# Designing an antibody against a bacterial SRPBCC family protein

The starting design is an antibody Fv, with chains VH and VL, directed at a bacterial SRPBCC family protein. All structures and binding effects described here are computed, and none is measured.

Target: MTDSITLGVSLACPWDKALAFLSDPAHMPQWASGLGGSLTQEDGQWIAEGPLGRVSIRFEPPNDLGVLDHTVTLPDGQQSYNPMRLIRDAGGSACILLFTLLRQPGVRDEQFQADADWVRKDLATLKALLGQD

Starting design: VH: DVQLQESGPSLVKPSQTLSLTCSVTGDSLKIGYWSWIRKFPGNRLEYMGYVDSSDRTEYNPSLKSRISITRDTSKNQYYLDLNSVTTEDTATYYCANGNRGYWGQGTLVTVSA VL: DIVLTQSPATLSVTPGNSVSLSCRASQSVSKLFHWYQQKSHESPRLLIKYASERHSGIPSRFRGRGRGTRFRLSINSVETEDFGMYFCQQLGWSLSTFGGGTKLEIK

A model of the two together, with the target as the first chain:
Amino acid sequence: MTDSITLGVSLACPWDKALAFLSDPAHMPQWASGLGGSLTQEDGQWIAEGPLGRVSIRFEPPNDLGVLDHTVTLPDGQQSYNPMRLIRDAGGSACILLFTLLRQPGVRDEQFQADADWVRKDLATLKALLGQD
Amino acid sequence: DVQLQESGPSLVKPSQTLSLTCSVTGDSLKIGYWSWIRKFPGNRLEYMGYVDSSDRTEYNPSLKSRISITRDTSKNQYYLDLNSVTTEDTATYYCANGNRGYWGQGTLVTVSA
Amino acid sequence: DIVLTQSPATLSVTPGNSVSLSCRASQSVSKLFHWYQQKSHESPRLLIKYASERHSGIPSRFRGRGRGTRFRLSINSVETEDFGMYFCQQLGWSLSTFGGGTKLEIK
Repeated sequence: MTDSITLGVSLACPWDKALAFLSDPAHMPQWASGLGGSLTQEDGQWIAEGPLGRVSIRFEPPNDLGVLDHTVTLPDGQQSYNPMRLIRDAGGSACILLFTLLRQPGVRDEQFQADADWVRKDLATLKALLGQD
Repeated sequence: DVQLQESGPSLVKPSQTLSLTCSVTGDSLKIGYWSWIRKFPGNRLEYMGYVDSSDRTEYNPSLKSRISITRDTSKNQYYLDLNSVTTEDTATYYCANGNRGYWGQGTLVTVSA
Repeated sequence: DIVLTQSPATLSVTPGNSVSLSCRASQSVSKLFHWYQQKSHESPRLLIKYASERHSGIPSRFRGRGRGTRFRLSINSVETEDFGMYFCQQLGWSLSTFGGGTKLEIK
């Protein structure tokens, strides 16, 4: 039973531009599924609608290290950590985004793989979005 | 003022496809989770599945290969297709957004020869 | 599947008295749990969300409690408009399920 899976995508976009885009939480609905189609600020917190209801999201503060983590707090107070890293390509003209999906307690293999498939789709959407320059 | 309204046939023959429409007014289908739920004779409720803002779906395993939930955001409608129906599919069908407390009035569909 | 078992199946009460309805889950659902009321020929009405939060417009005589596998809905001083069916719903990581219902009827 796998407790994590790291997924990645190559972005045809300079690292600095990709970081600026991804560091702005308001852009997340353009590529990430599972947010109910919106992400808004309320009282200094980012709020979205998950399948189980209203969630709050805490984003890693802006940084120049490529750290793009976010943590989702579910309606029952349970938290889901989503580490993301933006890595410079060895050639210097592109970058690589990594997303590590962590298995939550009680999640069966079928559901975990379905979640991973959605992350793959989201990363493909992001690749298309940022590859347009 | 949000309203959900089911429409479609009230009688479907066995082996046919049951197709229903949910028309939504007062809120946008582009956001949220939009479900179909049915109530059998005898008052048993069954959650059938949902479609979300990215066309992601999750279906009840008991219905898996027979069910399709889709949407048309330009019409603000979403749809249920249930293939290969039998008399056991006779129920009142509701469209709903349960997290927001929205339910349609329900439509009775009878599957009969 | 998470099975929700509601008890009793039927509950007879004289208006003005208080009642308590039970719902038990076959495994923990935390507080991801709702209560609904459904009267004849009406759609379900959301009463309590997340085990204990009254939905907008729900009178304070309705109270929910519980966590994990055991949940209760209390109705203090039952009114004539409260008679009907009551359903519980779980919202787990797997697809949602409903209980079999409790009929609240006049004694």

Numbering is sequential along each chain. Antibody residues are labelled VH or VL, and unlabelled residues belong to the target.

VH Gly32, VH Tyr33 and VH Ser53 hydrogen-bond to backbone in the target's Gly34–Gly37 stretch, and VH Tyr33 also lies against Glu49, Gly50 and Pro51. Salt bridges join VH Arg100 to Glu49 and VH Arg56 to Asp115. VL Ser30 and VL Leu32 meet Asp76, while VL Tyr50 bonds to the Leu52 backbone. This design is the first running best.

## 1. VH I31K + VH S54K + VL S94P

Predicted binding is improved, and this mutant becomes the running best. In CDR-H2, VH Ser54 only rested against Ser33. The longer lysine also reaches Gln30 and Trp31 and hydrogen-bonds to the backbone of Pro29 and Gln30, whose carbonyls suit its amino group. VH Lys31 settles against Gly37 and Ser38, which isoleucine only grazed. VL position 94 makes no steady contact either way. The lysines are plausible contributors, but the three swaps share the credit.

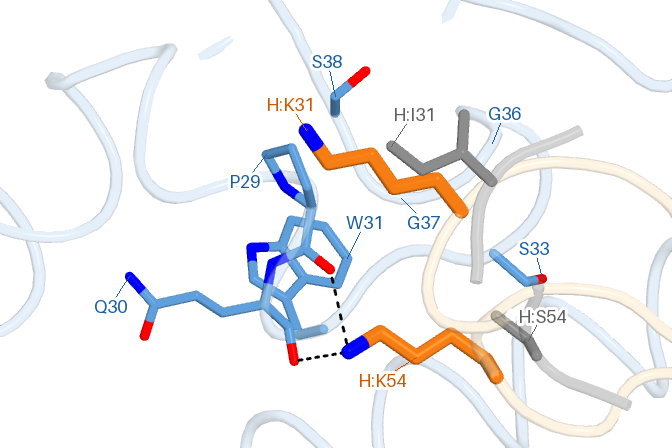
VH S54K and VH I31K near Pro29–Trp31, Ser33 and Gly36–Ser38, with old side chains gray, new ones orange and target residues blue. Each close-up shows one of several predicted models, with close polar atoms joined by dashes; some don't hold up in repeat predictions, and the text doesn't count them.

## 2. VH D52N

Predicted binding is unchanged. The CDR-H2 aspartate only skimmed Ser33 and Gly34, whereas asparagine, which can donate hydrogen bonds, bonds to the Ser33 backbone. Losses elsewhere, including the bond from VH Tyr33 to the Glu49 backbone, may offset this. The swap is not kept.

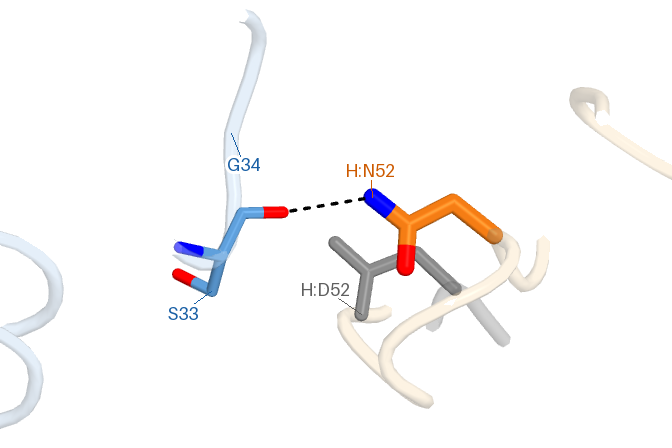
VH D52N beside Ser33 and Gly34.

## 3. VH N99V + VL S30R + VL L32Y

This mutant ties with the running best by the score and is set aside. In CDR-L1, VL Arg30 turns serine's hydrogen bond with Asp76 into a salt bridge and also bonds to Gln78. VL Tyr32 adds hydrogen bonds to Asp76. In CDR-H3, however, VH Val99 trades asparagine's bond to the Pro51 backbone for packing against Glu49. Gains and losses may cancel.

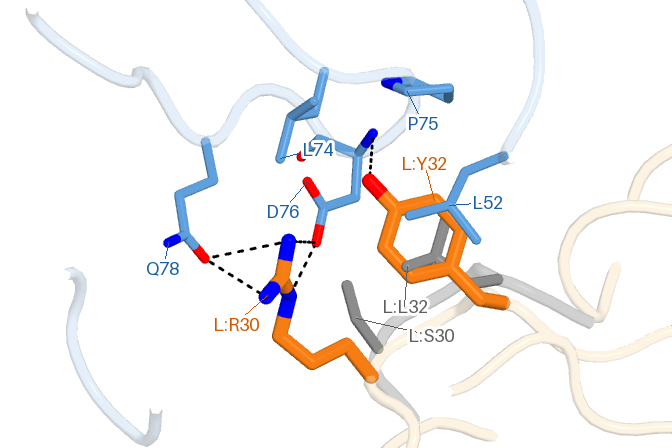
VL L32Y and VL S30R among Leu52, Leu74, Pro75, Asp76 and Gln78.

## 4. VL L32Y

Alone, this swap leaves predicted affinity level. Leucine simply leaned on Asp76. Tyrosine covers Leu52 and Pro75 too, and bonds to both the side chain and backbone of Asp76, while VL Ser30 stops packing there. A richer set of contacts need not improve a design, and leucine stays.

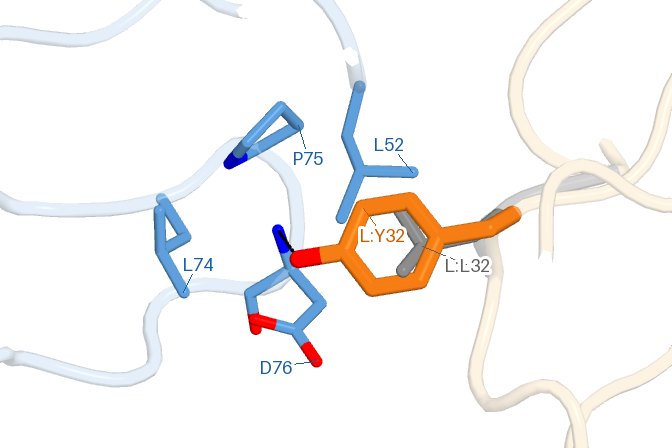
VL L32Y with Leu52, Leu74, Pro75 and Asp76.

## 5. VH S53N + VL L32V

Predicted affinity decreases. VH Asn53 touches Gly36 but lacks serine's hydrogen bond to the Gly37 backbone. The shorter VL Val32 contacts Leu52 and Pro75 instead of Asp76, and VL Ser30 loses its bond to that aspartate. A looser hold on Asp76 could be the cost, though either swap may be responsible.

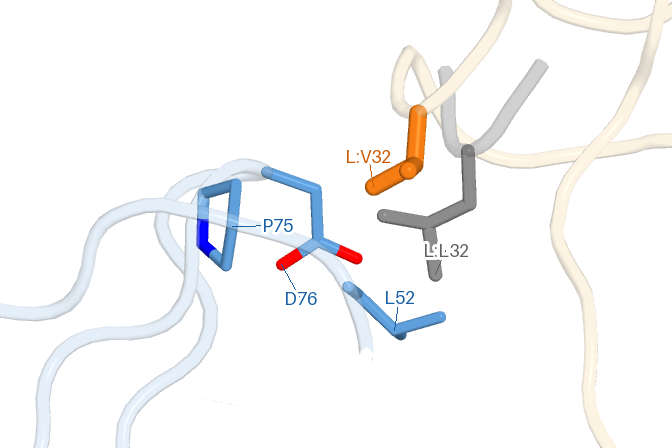
VL L32V near Leu52, Pro75 and Asp76.

## 6. VH S53D + VH D55F + VL S30G

The combination is computed to be unfavorable. VH Asp53 keeps the Gly37 backbone bond, but VH Phe55 finds no steady partner where aspartate brushed Trp118. VL Gly30, lacking a side chain, gives up Asp76 entirely. VH Tyr33 also loses two backbone bonds, so several explanations remain open.

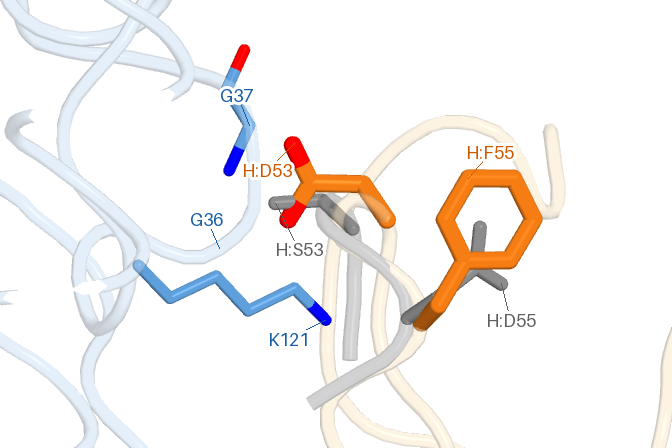
VH S53D and VH D55F with Gly36, Gly37 and Lys121.

## 7. VH K54R

Predicted binding holds steady. Arginine retains the bond to the Gln30 backbone, though it loses lysine's bond to Pro29 and its packing. A long, positive hydrogen-bond donor appears sufficient here. Lysine remains in the running best.

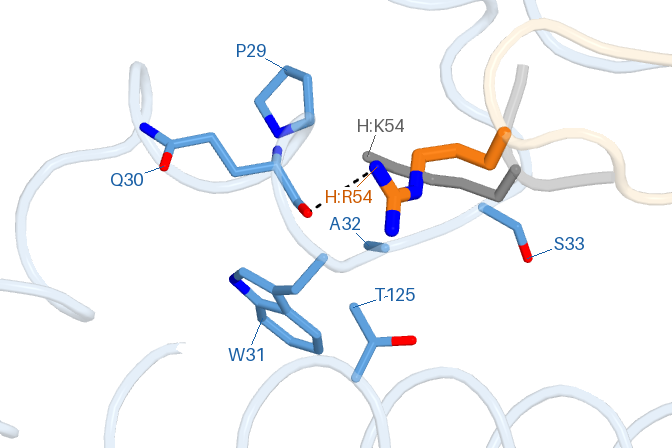
VH K54R with Pro29–Ser33 and Thr125.

## 8. VH D52S + VH K54I + VL E53K

This mutant is inferior by the score. VH Ile54 touches only Ser33, and its hydrocarbon side chain cannot replace lysine's hydrogen bonds. VH Ser52 loses aspartate's faint contact, and VL position 53 has no steady partner before or after. Losing the lysine is a likely cause, although it is not isolated.

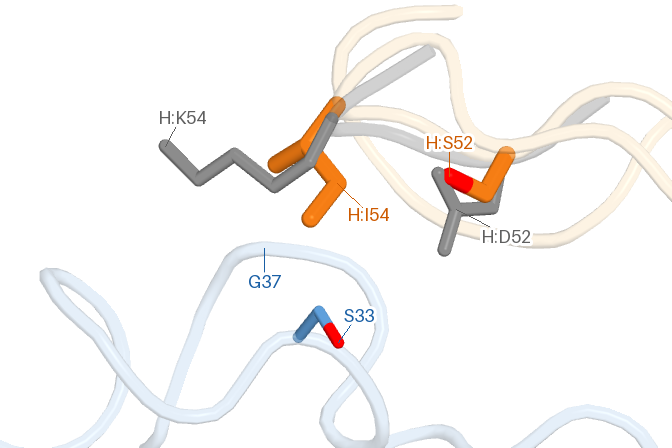
VH K54I and VH D52S near Ser33 and Gly37, with the old binder laid onto the new pose.

## 9. VH T57R

The swap is predicted to diminish binding. This CDR-H2 threonine scarcely reached Trp118, and arginine makes no lasting contact. Minor packing shifts occur elsewhere, but the contacts do not explain the decline.

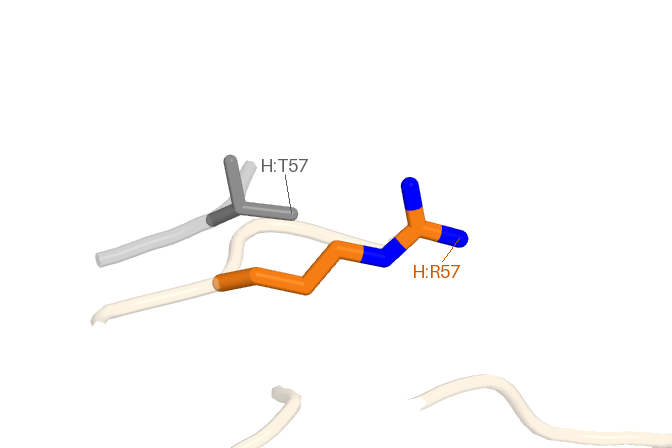
VH T57R, with no target residue close enough to be drawn.

## 10. VH K54Y

Predicted affinity decreases sharply. Tyrosine lies against Pro29, Gln30 and Gly37 but makes neither of lysine's backbone bonds. VH Tyr33 also leaves Glu49, and VH Arg56 leaves Trp118. Since arginine was tolerated, the site seems to prefer a flexible, positive side chain to a rigid ring.

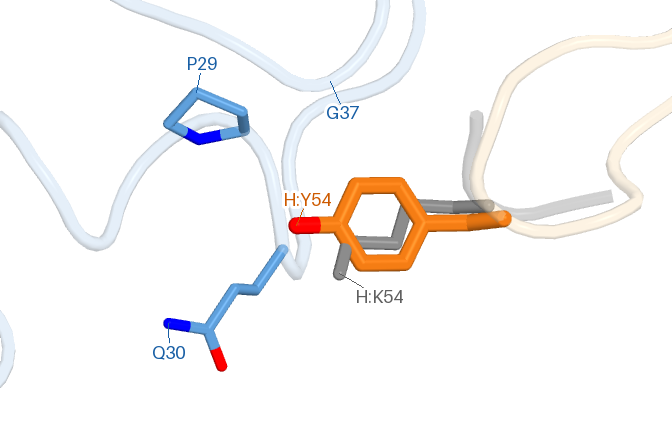
VH K54Y near Pro29, Gln30 and Gly37, with the old binder laid onto the new pose.

## 11. VH Y50N + VL S30Y

Predicted binding is greatly reduced. VL Tyr30 rests on Gln78 and forfeits serine's bond to Asp76, although the VL Lys31 backbone gains one. VH Asn50 loses tyrosine's light touch on Pro51, and VH Tyr33 loses two backbone bonds. The VH Tyr50 ring may support nearby residues, but the two swaps cannot be separated.

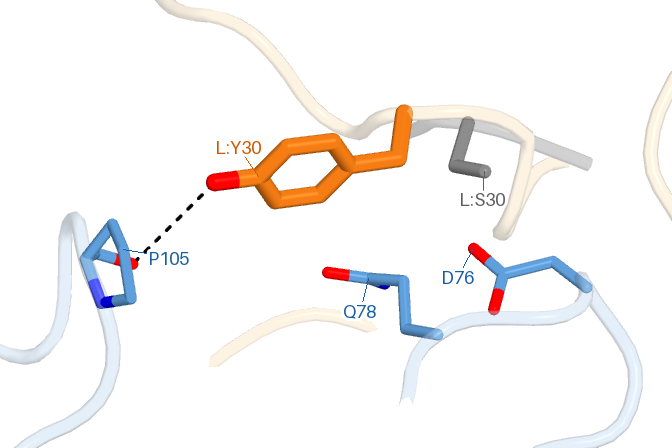
VL S30Y with Asp76, Gln78 and Pro105.

## 12. VH Y33H + VH R56I + VL L91N

This mutant is computed to be highly unfavorable. It cannot be placed reliably on the target, so only the former contacts are informative. VH Tyr33 bonded to the backbone of Gly34, Leu35, Gly36 and Glu49 while covering Gly50 and Pro51. VH Arg56 lay against Ser33 and Trp118, and VL Leu91 grazed Leu52. Shrinking the central tyrosine is a natural suspect, without being proven.

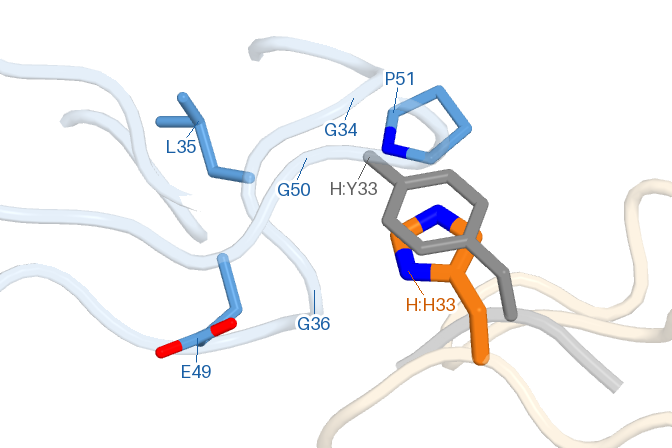
VH Y33H with Gly34–Gly36 and Glu49–Pro51.

## 13. VH D52N + VH S53G

Predicted affinity increases, and both swaps enter the running best. VH Asn52 again bonds to the Ser33 backbone and now also presses against Gly36. VH Gly53 surrenders serine's bond to Gly37, while VH Lys54 gains packing there. VH D52N alone was neutral, so glycine matters, either by itself or with asparagine. Its small size and flexibility may let CDR-H2 fit the glycine-rich surface more closely.

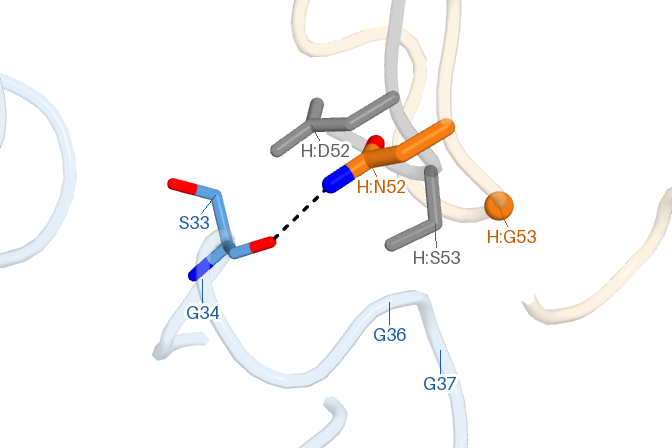
VH D52N and VH S53G beside Ser33, Gly34, Gly36 and Gly37.

## 14. VH R100Y + VL L91F

The pair is far inferior by the score. Neutral VH Tyr100 loses arginine's salt bridge to Glu49 and finds no substitute. VL Phe91 sits more firmly on Leu52 than leucine did, yet the backbone bonds from VH Asn99 to Pro51 and from VL Tyr50 to Leu52 disappear. Lost charge pairing, crowding by the new ring, or both could be responsible.

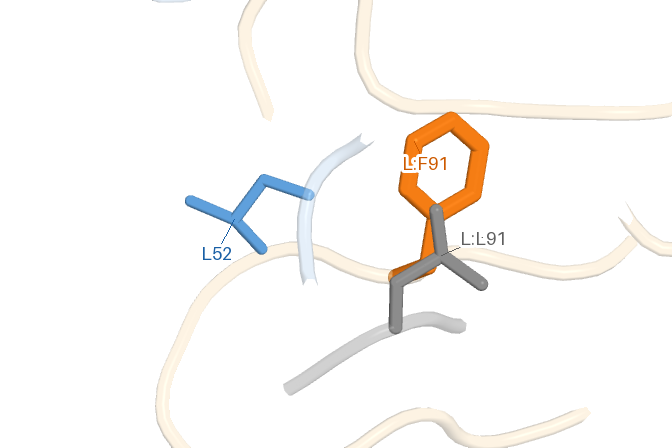
VL L91F against Leu52.

## 15. VL S30R

This swap is predicted to boost binding and is kept. Serine offered Asp76 a hydrogen bond, whereas arginine supplies a complementary charge and enough length to bond to and pack against Gln78. Mutant 3 made the same contacts without benefit, so its companion swaps or its earlier CDR-H2 may have masked the effect.

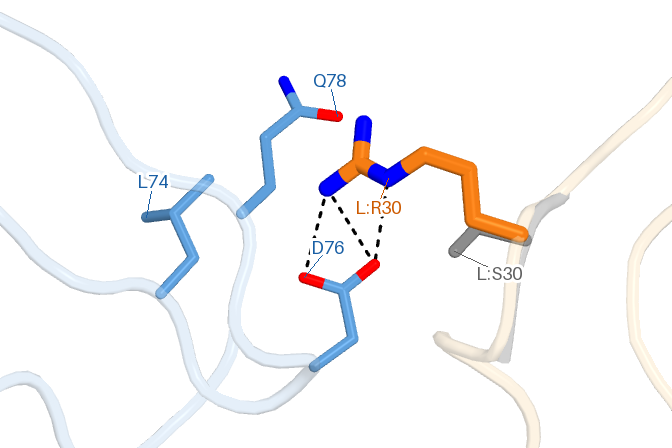
VL S30R with Leu74, Asp76 and Gln78.

## What the predictions favor

Mutant 15 is the overall best, with a confidently modelled interface and predicted binding far above the start. It carries VH I31K + VH D52N + VH S53G + VH S54K + VL S30R + VL S94P.

Final design: VH: DVQLQESGPSLVKPSQTLSLTCSVTGDSLKKGYWSWIRKFPGNRLEYMGYVNGKDRTEYNPSLKSRISITRDTSKNQYYLDLNSVTTEDTATYYCANGNRGYWGQGTLVTVSA VL: DIVLTQSPATLSVTPGNSVSLSCRASQSVRKLFHWYQQKSHESPRLLIKYASERHSGIPSRFRGRGRGTRFRLSINSVETEDFGMYFCQQLGWPLSTFGGGTKLEIK

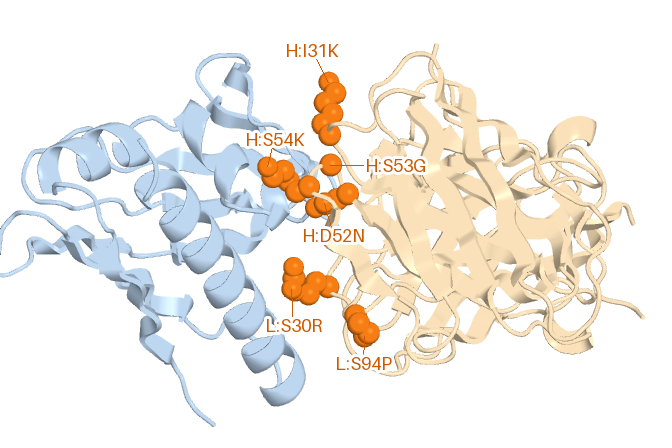
The final complex, with the target pale blue, the binder pale orange and side chains that differ from the start as orange spheres.

Much of this site is exposed backbone. The predictions favor retaining VH Gly32 and VH Tyr33 against Gly34–Gly36 and Glu49–Pro51, with VH Asn99 and VL Tyr50 bonding to Pro51 and Leu52. VH Arg56 and VL Trp93 provide packing on the helix spanning Glu110 to Trp118.

CDR-H2 does best with asparagine and glycine together at VH 52 and 53, followed by a long, positive side chain at VH 54. That lysine ends up packed on Ser33 and Gly37, so its earlier hydrogen bonds may not be its whole value.

Asp76 and Gln78 favor arginine at VL 30, with leucine sufficient at VL 32. VH Arg100 is also worth keeping, although its salt bridge to Glu49 is not a steady contact in the final model.

The predictions argue against tyrosine at VH 54, arginine at VH 57, and combinations that replace VH Tyr33 or VH Arg100 or remove the bond from VL 30 to Asp76.